# Fitting a nanobody to a Pseudomonas cold-shock domain

The site on this Pseudomonas CSD domain-containing protein posed a mixed chemical problem. Its strands and loops carried hydrophobic side chains among many acids and lysines, and a binder had to cover the greasy parts without burying charges unpaired.

Target sequence: MSEAKVAKVKMFNTKLKAGFLDYEIDEDDVVLPSEAVGSLDLKNGDEVSFEVIKKGDKHHATNVKLK

Starting nanobody (VHH): QVQLQESGGGLVMTGGSLRLSCAVSGRTSDDLSSAWFRQAPGKEREFVSGMLKDVPVPYSADSVKDRFTISRDKTKNTVYLQMNSLKPEDTAVYYCAAGENIKVRKWMLQDVYEYWGQGTQVTVSS

A model of the two together, with the target as the first chain:
């Protein structure tokens, strides 16, 4: 059983290759950091599967795959 | 006691560029989330661009996306707003704002920011 989460990319910065996911934890959106994006060619509205880790006061996406 | 002081505003022609500065005192600027807001005459104050602490990605409002970029210089304890390709509709008083525990979903809301500068006027003419 996969416990990976699914959400759409939002507020994506194409220059930095980073943004946010429309997935809420504790009234906060999950951060989509550049290391998780890697070589993926993402844009706002793309749907991805991902896992979450906590970094400081924010949650970050890991193991990101385009659906 | 946190204090914010904007500078760098002025008159610029359409298509021109300006860089606004926000000097932060009383705290290290990377201990705070920072944002720029603007208010044109007769309009409500609106979010322009923000950079949250612990979030490696700055964000700008759609109306200024790809033209305005927020950044921070830790050695000068200063937050910047680089404004390129300026348009007359960018004319406004620009305010620097800061706060501590600002959530991603709420960082566009002026009410979550605890500290404010006095504002600097930017005027874009034809």
């Amino acid at each position: 059983m996969s416990e990976a989460k699914v959400a759409k990319v939002k507020m994506f910065n194409t220059k930095l290759k980073a943004g946010f996911l429309d997935y809420e934890i504790d009234e906060d959106d999950v951060v989509l950091p550049s290391e998780a994006v890697g070589s993926l060619d993402l844009k706002n509205g793309d749907e991805v599967s991902f896992e979450v880790i906590k970094k400081g006061d924010k949650h970050h996406a890991t193991n990101v795959k385009l659906k | 006691q946190v204090q914010l002081q904007e500078s760098g505003g002025g008159l610029v022609m359409t298509g021109g560029s300006l860089r606004l500065s926000c000097a932060v005192s009383g705290r290290t600027s990377d201990d705070l989330s920072s944002a720029w807001f603007r208010q044109a005459p007769g309009k409500e104050r609106e979010f322009v661009s923000g950079m949250l602490k612990d979030v490696p990605v700055p964000y700008s409002a759609d109306s200024v996306k790809d033209r305005f970029t927020i950044s921070r210089d830790k050695t000068k304890n200063t937050v910047y707003l680089q404004m390129n390709s300026l348009k007359p509709e960018d004319t406004a008083v620009y305010y620097c704002a800061a706060g501590e525990n600002i959530k991603v979903r709420k960082w566009m809301l002026q009410d979550v920011y605890e500290y404010w500068g006095q504002g600097t006027q930017v005027t874009v003419s034809s």

All structures and binding outcomes here were computed from predicted interfaces, and none was measured. Numbering is sequential along each chain, not by antibody convention. Each step modified the working design, the best so far, and was compared with it. Substituted residues are always the nanobody's.

## Step 1: Y59→L + K103→R + R105→Y

Y59→L + K103→R + R105→Y brought a decline in predicted affinity. The substitutions removed an aromatic ring from CDR2 and a positive charge from CDR3. Neither this variant nor the starting nanobody could be placed reliably on the target, so no contacts explained the difference. The starting sequence was kept.

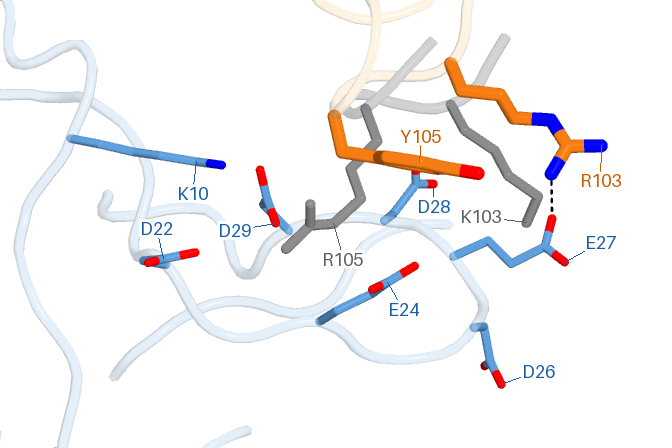
R105→Y and K103→R are shown with target K10, D22, E24 and D26 to D29, with old side chains gray, new ones orange and target residues blue. These views use one predicted model apiece and draw its polar contacts as dashes; the discussion ignores those that don't recur across predictions.

## Step 2: L52→F + V57→F + W107→V

As a result of L52→F + V57→F + W107→V, predicted affinity increased, and a defined pose emerged. In CDR2, F52 lay against target F20 and K58, while F57 covered target A18, G19 and F20. V107 in CDR3 made no lasting contact. Alanine and glycine leave room for a flat ring, which plausibly suited F57, though no single substitution could be credited. All three were carried forward.

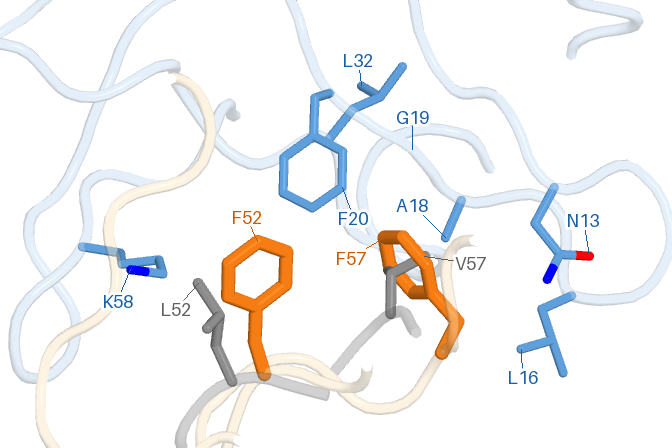
V57→F and L52→F are shown with target residues including A18, G19, F20 and K58.

## Step 3: D54→T + V55→Y + I102→D

The computed call for D54→T + V55→Y + I102→D was that binding went down, and the variant was dropped. V55 in CDR2 had nestled among target F20, V31 and K58, and I102 in CDR3 had made a backbone hydrogen bond to target K58. The pose became uncertain, even though threonine removed the like-charge pairing of D54 with target D57. Crowding by tyrosine was one possible cause.

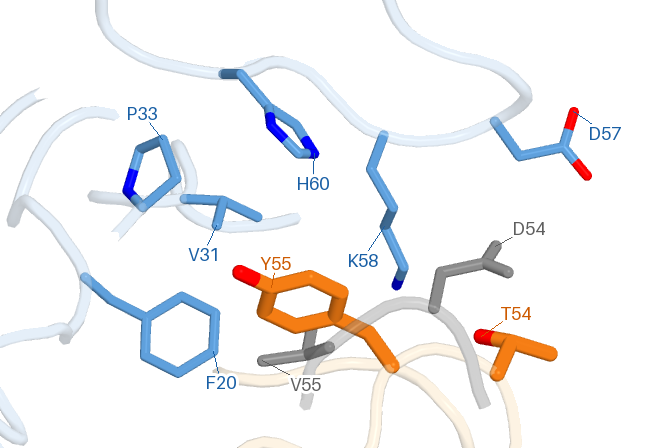
V55→Y and D54→T are shown with target F20, V31, P33, D57, K58 and H60.

## Step 4: F52→Y + Y59→H + V104→L

In the model, F52→Y + Y59→H + V104→L appeared to compromise binding severely, leaving no reliable pose. F52 had touched target F20 and K58, and Y59 target M11. V104 in CDR3 had fitted among target M11, F20, D29 and K58, with a backbone hydrogen bond to D28. Either added polarity in CDR2 or the longer leucine could have disturbed this packing. None was retained.

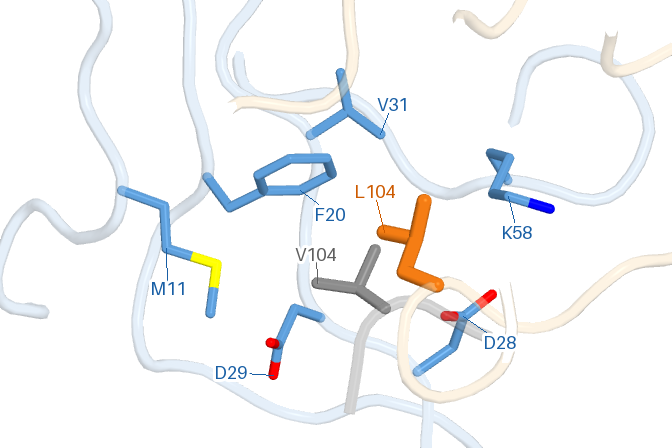
V104→L is shown with target M11, F20, D28, D29, V31 and K58.

## Step 5: F57→T + V104→W + R105→N

For F57→T + V104→W + R105→N, predicted affinity was far lower than for the working design, which stood. No dependable pose remained. The variant lost the ring over target A18, G19 and F20, put a bulky indole at the enclosed position 104, and gave up the salt bridges from R105 to target D22, E24 and D29. Relieving R105's proximity to target K10 evidently did not compensate.

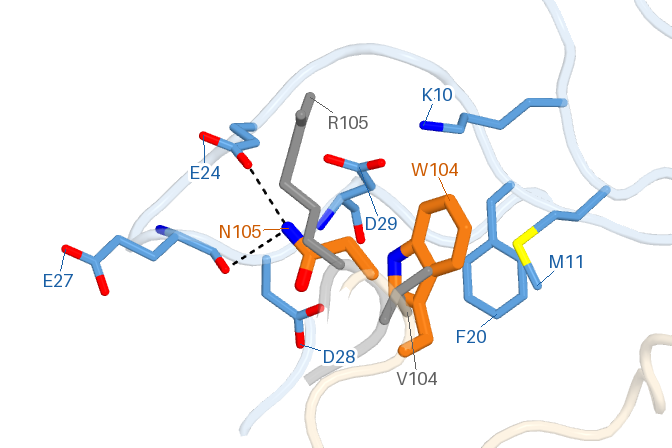
V104→W and R105→N are shown with target residues including M11, F20, E24, D28 and D29.

## Step 6: L32→Y + Y59→F + N101→D

Relative to the working design, L32→Y + Y59→F + N101→D was predicted to bind better, and replaced it. Y59 had reached only target M11, whereas F59, lacking the hydroxyl, also met target F20. Nanobody K53 gained a backbone hydrogen bond to target K58. Position 32 in CDR1 made no stable contact either way, and in CDR3 a glancing contact with target D57 became a like-charge pairing for D101. The more hydrophobic position 59 was a plausible contributor, but was not tested alone here.

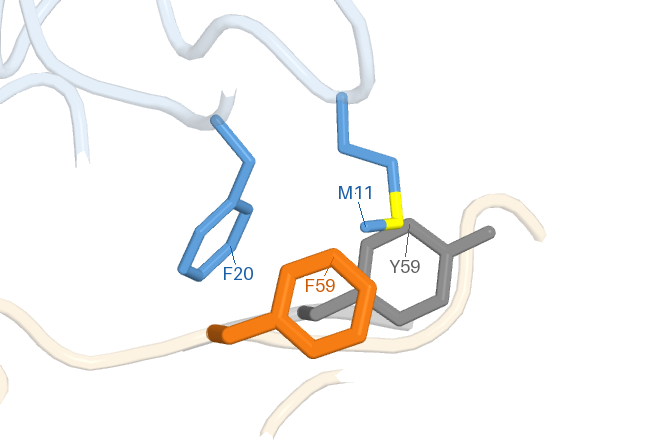
Y59→F is shown with target M11 and F20.

## Step 7: D54→P

D54→P produced a steep decline in predicted affinity and was discarded. Despite the nearby charge of target D57, nanobody D54 had hydrogen-bonded to that residue's backbone, packed against target G56 and K58, and made a backbone hydrogen bond to target H60. Proline has no amide hydrogen or polar side chain and restricts the backbone, which probably explained why the pose was lost.

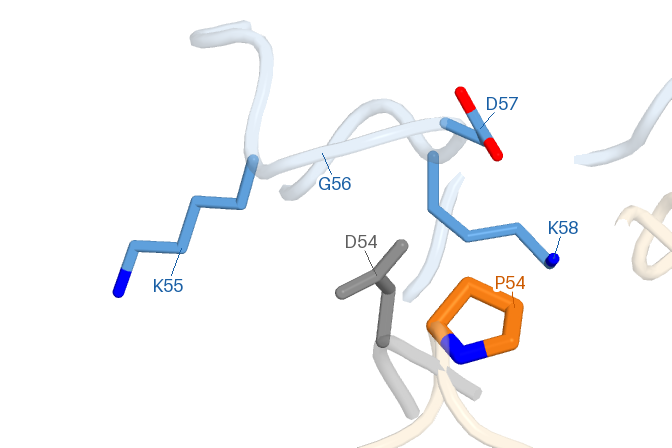
D54→P is shown with target K55, G56, D57 and K58, the variant overlaid on the earlier design's pose.

## Step 8: F57→V + D101→K + K103→Y

With F57→V + D101→K + K103→Y, modelled affinity decreased and the pose shifted. F57 had spanned target A18, G19, F20 and V31, but valine reached only A18. Y103 still lay against target E27 and D28, without lysine's salt bridge to E27 or hydrogen bond to the D26 backbone. K101 removed a like-charge pairing but found no partner, and nanobody K53 lost its bonds to target D57 and K58. New contacts elsewhere apparently fell short, and the working design stayed.

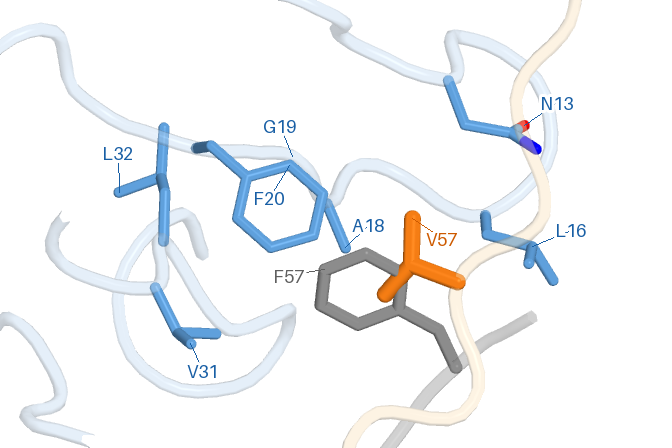
F57→V is shown with target residues including A18, G19, F20 and V31.

## Step 9: V104→A

The prediction for V104→A was that binding fell, so valine was kept. Alanine preserved the contact with target F20 and the backbone hydrogen bond to D28, but no longer reached K58. In CDR2, K53 lost its bonds to target D57 and K58, although a few contacts formed elsewhere. Valine's two methyl groups may have braced the target lysine that both loops engaged.

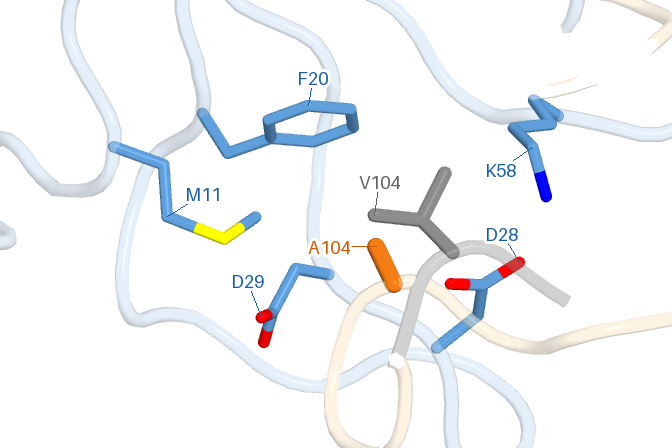
V104→A is shown with target M11, F20, D28, D29 and K58.

## Step 10: F59→R + K103→R + R105→A

F59→R + K103→R + R105→A appeared to damage predicted binding badly, and was set aside with no credible pose. It put a charge where F59 had met target M11 and F20, altered the lysine paired with target E27, and removed R105's salt bridge to target E24. A hydrophobic contact and an ionic one were probably sacrificed together, so the milder K103→R could not be judged.

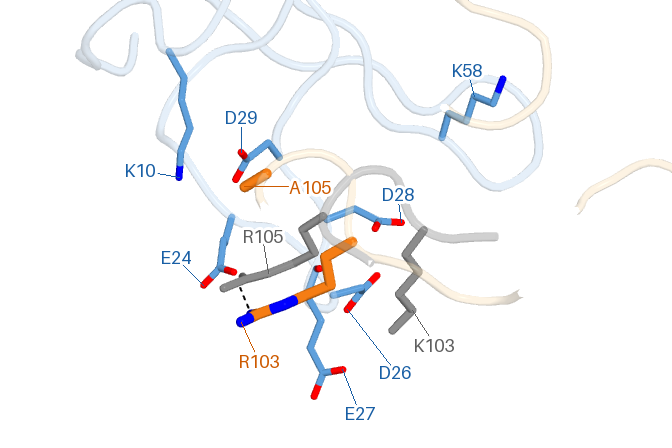
K103→R and R105→A are shown with target residues including E24, D26, E27, D28 and D29.

## Step 11: D54→F + P58→T + V104→L

Against the working design, D54→F + P58→T + V104→L had much lower computed affinity and was not adopted. Its placement was unresolved. Phenylalanine could not reproduce D54's side-chain hydrogen bond to the target D57 backbone, and threonine replaced the rigid CDR2 proline that had rested on target L16. Leucine at 104, beside target F20 and K58, again accompanied a large loss, though never on its own.

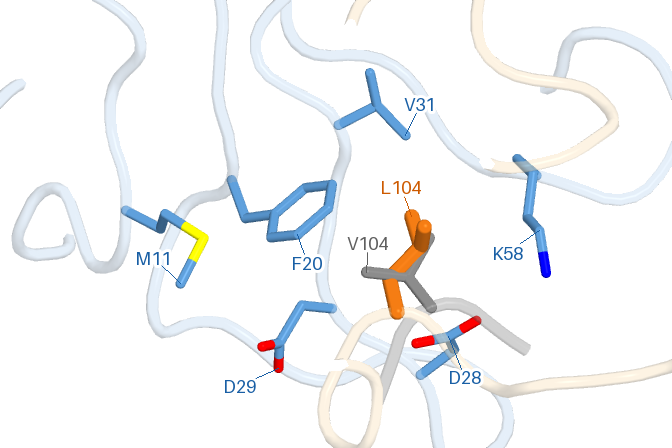
V104→L is shown with target M11, F20, D28, D29, V31 and K58.

## Step 12: D101→G + I102→V + V104→A

D101→G + I102→V + V104→A was expected to bind far worse than the working design, which remained. All three trimmed CDR3, and the pose was no longer secure. V104→A alone had cost less, so the other two apparently added to the harm. Although glycine removed the charge near target D57, its flexibility may have loosened the stretch where I102 bonded to target K58.

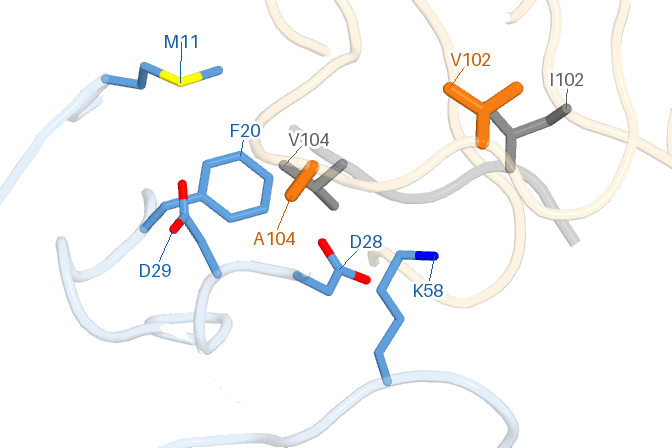
V104→A and I102→V are shown with target M11, F20, D28, D29 and K58.

## Step 13: F57→L

F57→L registered a decline in modelled affinity, and phenylalanine stayed. Leucine kept target A18, G19 and F20 and added N13 and L16, but lost V31. R105 gained a salt bridge to target D22, while K53 and D54 lost their backbone hydrogen bonds to target K58 and H60. The flat ring seemed to seat CDR2 better than a branched chain did.

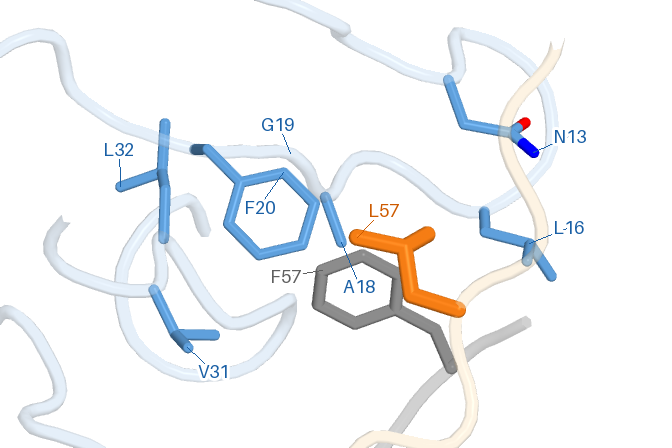
F57→L is shown with target residues including N13, L16, A18, G19, F20 and V31.

## Step 14: P56→Q

As a result of P56→Q, predicted affinity decreased, and proline was retained. P56 in CDR2 had rested against target H60, whereas glutamine found no steady partner. The backbone hydrogen bonds from K53 and D54 disappeared again, despite a new salt bridge between D54 and target K58. Proline probably both supplied a contact and held the loop in shape.

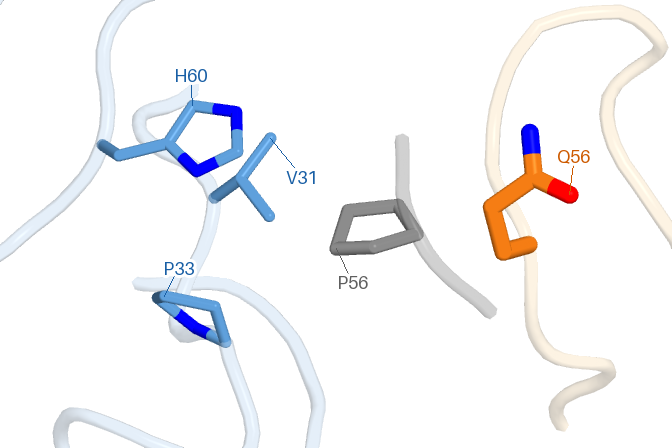
P56→Q is shown with target V31, P33 and H60.

## Step 15: V55→F

The computed call for V55→F was that binding dropped sharply, so it was left behind. Valine had fitted between target F20, V31 and K58, and with phenylalanine no trustworthy pose was found. Since both residues are hydrophobic, size or shape was the likely problem, consistent with the tyrosine variant in step 3.

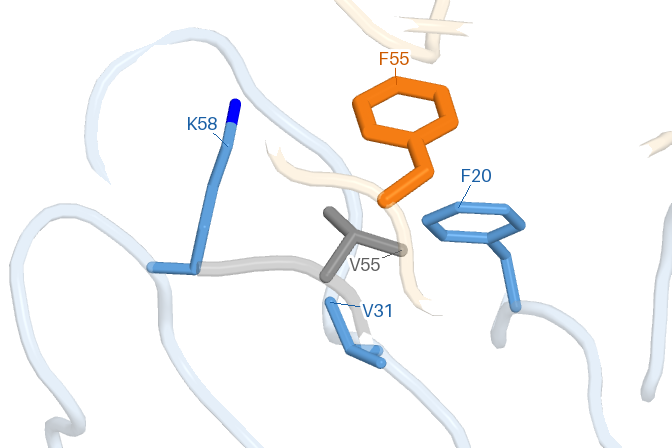
V55→F is shown with target F20, V31 and K58.

## Step 16: K53→R + P56→S + F59→Y

In the prediction, K53→R + P56→S + F59→Y appeared to weaken binding, and the working design was unchanged. R53 kept the salt bridge to target D57 but not the backbone hydrogen bond to K58. S56 lost target H60, as glutamine had, and Y59 touched target M11 without reaching F20. The last two echoed steps 14 and 6, though their shares could not be separated.

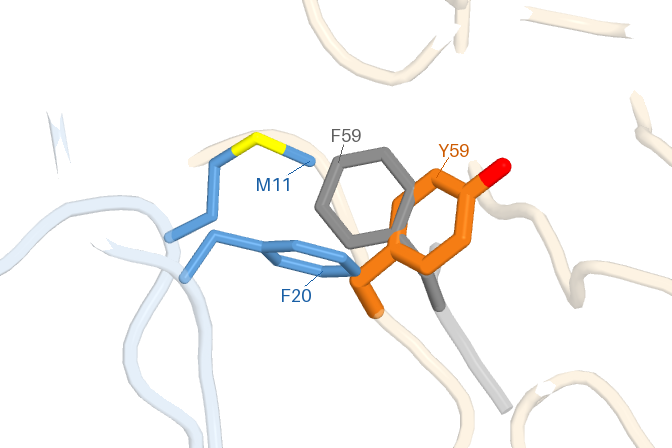
F59→Y is shown with target M11 and F20.

## Step 17: F59→V

For F59→V, predicted affinity was far higher, and this variant became the working design. Valine kept the contact with target F20 and gave up M11, which by itself did not explain so large a gain. A compact, β-branched residue may have let CDR2 settle more closely. In this model, F57 also reached target P33, and framework D66 formed a salt bridge with target K15.

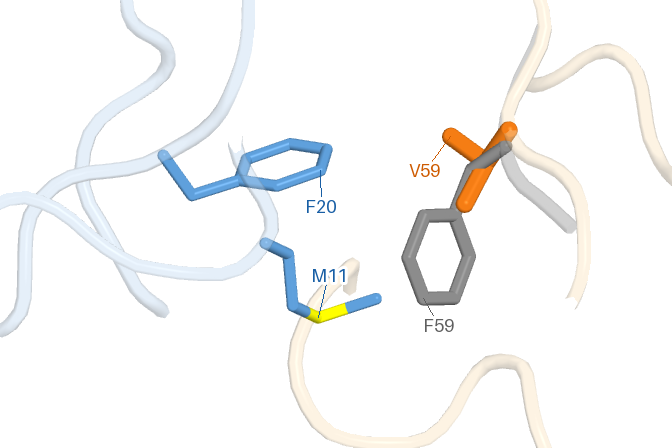
F59→V is shown with target M11 and F20.

## The final design

The best design overall carried L32→Y + L52→F + V57→F + Y59→V + N101→D + W107→V. It had a confidently modelled interface and was predicted to bind far better than the starting nanobody.

Final sequence: QVQLQESGGGLVMTGGSLRLSCAVSGRTSDDYSSAWFRQAPGKEREFVSGMFKDVPFPVSADSVKDRFTISRDKTKNTVYLQMNSLKPEDTAVYYCAAGEDIKVRKVMLQDVYEYWGQGTQVTVSS

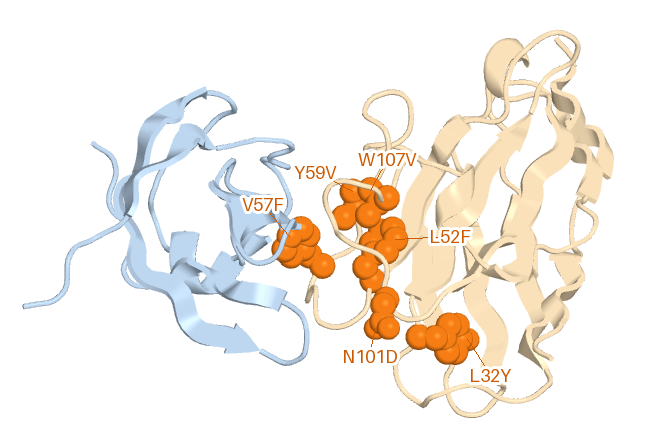
The whole final complex is shown with the target pale blue, the nanobody pale orange and side chains that differ from the start as orange spheres.

## What this target wants from a binder

The predictions favored a closely fitted hydrophobic cluster around target F20, made of nanobody V55, F57, V59 and V104. Position 57 did best with a flat aromatic ring, while 55, 59 and 104 suited compact valines. The models disfavored a ring at 55, leucine at 57 and alanine at 104, and larger residues at 104 appeared only in variants that fared poorly.

Around that cluster, the predictions favored keeping the hydrogen bonds from K53, D54 and I102 to the target's D57 to H60 segment, with P56 against target H60 and P58 against L16. Proline at 54 and glutamine at 56 were substitutions to avoid. Positively charged K103 and R105 matched target E27, E24 and D29, although neither was tested alone. Y32, F52 and V107 made no steady contact in the final model, and their individual value, like that of D101, remained unknown.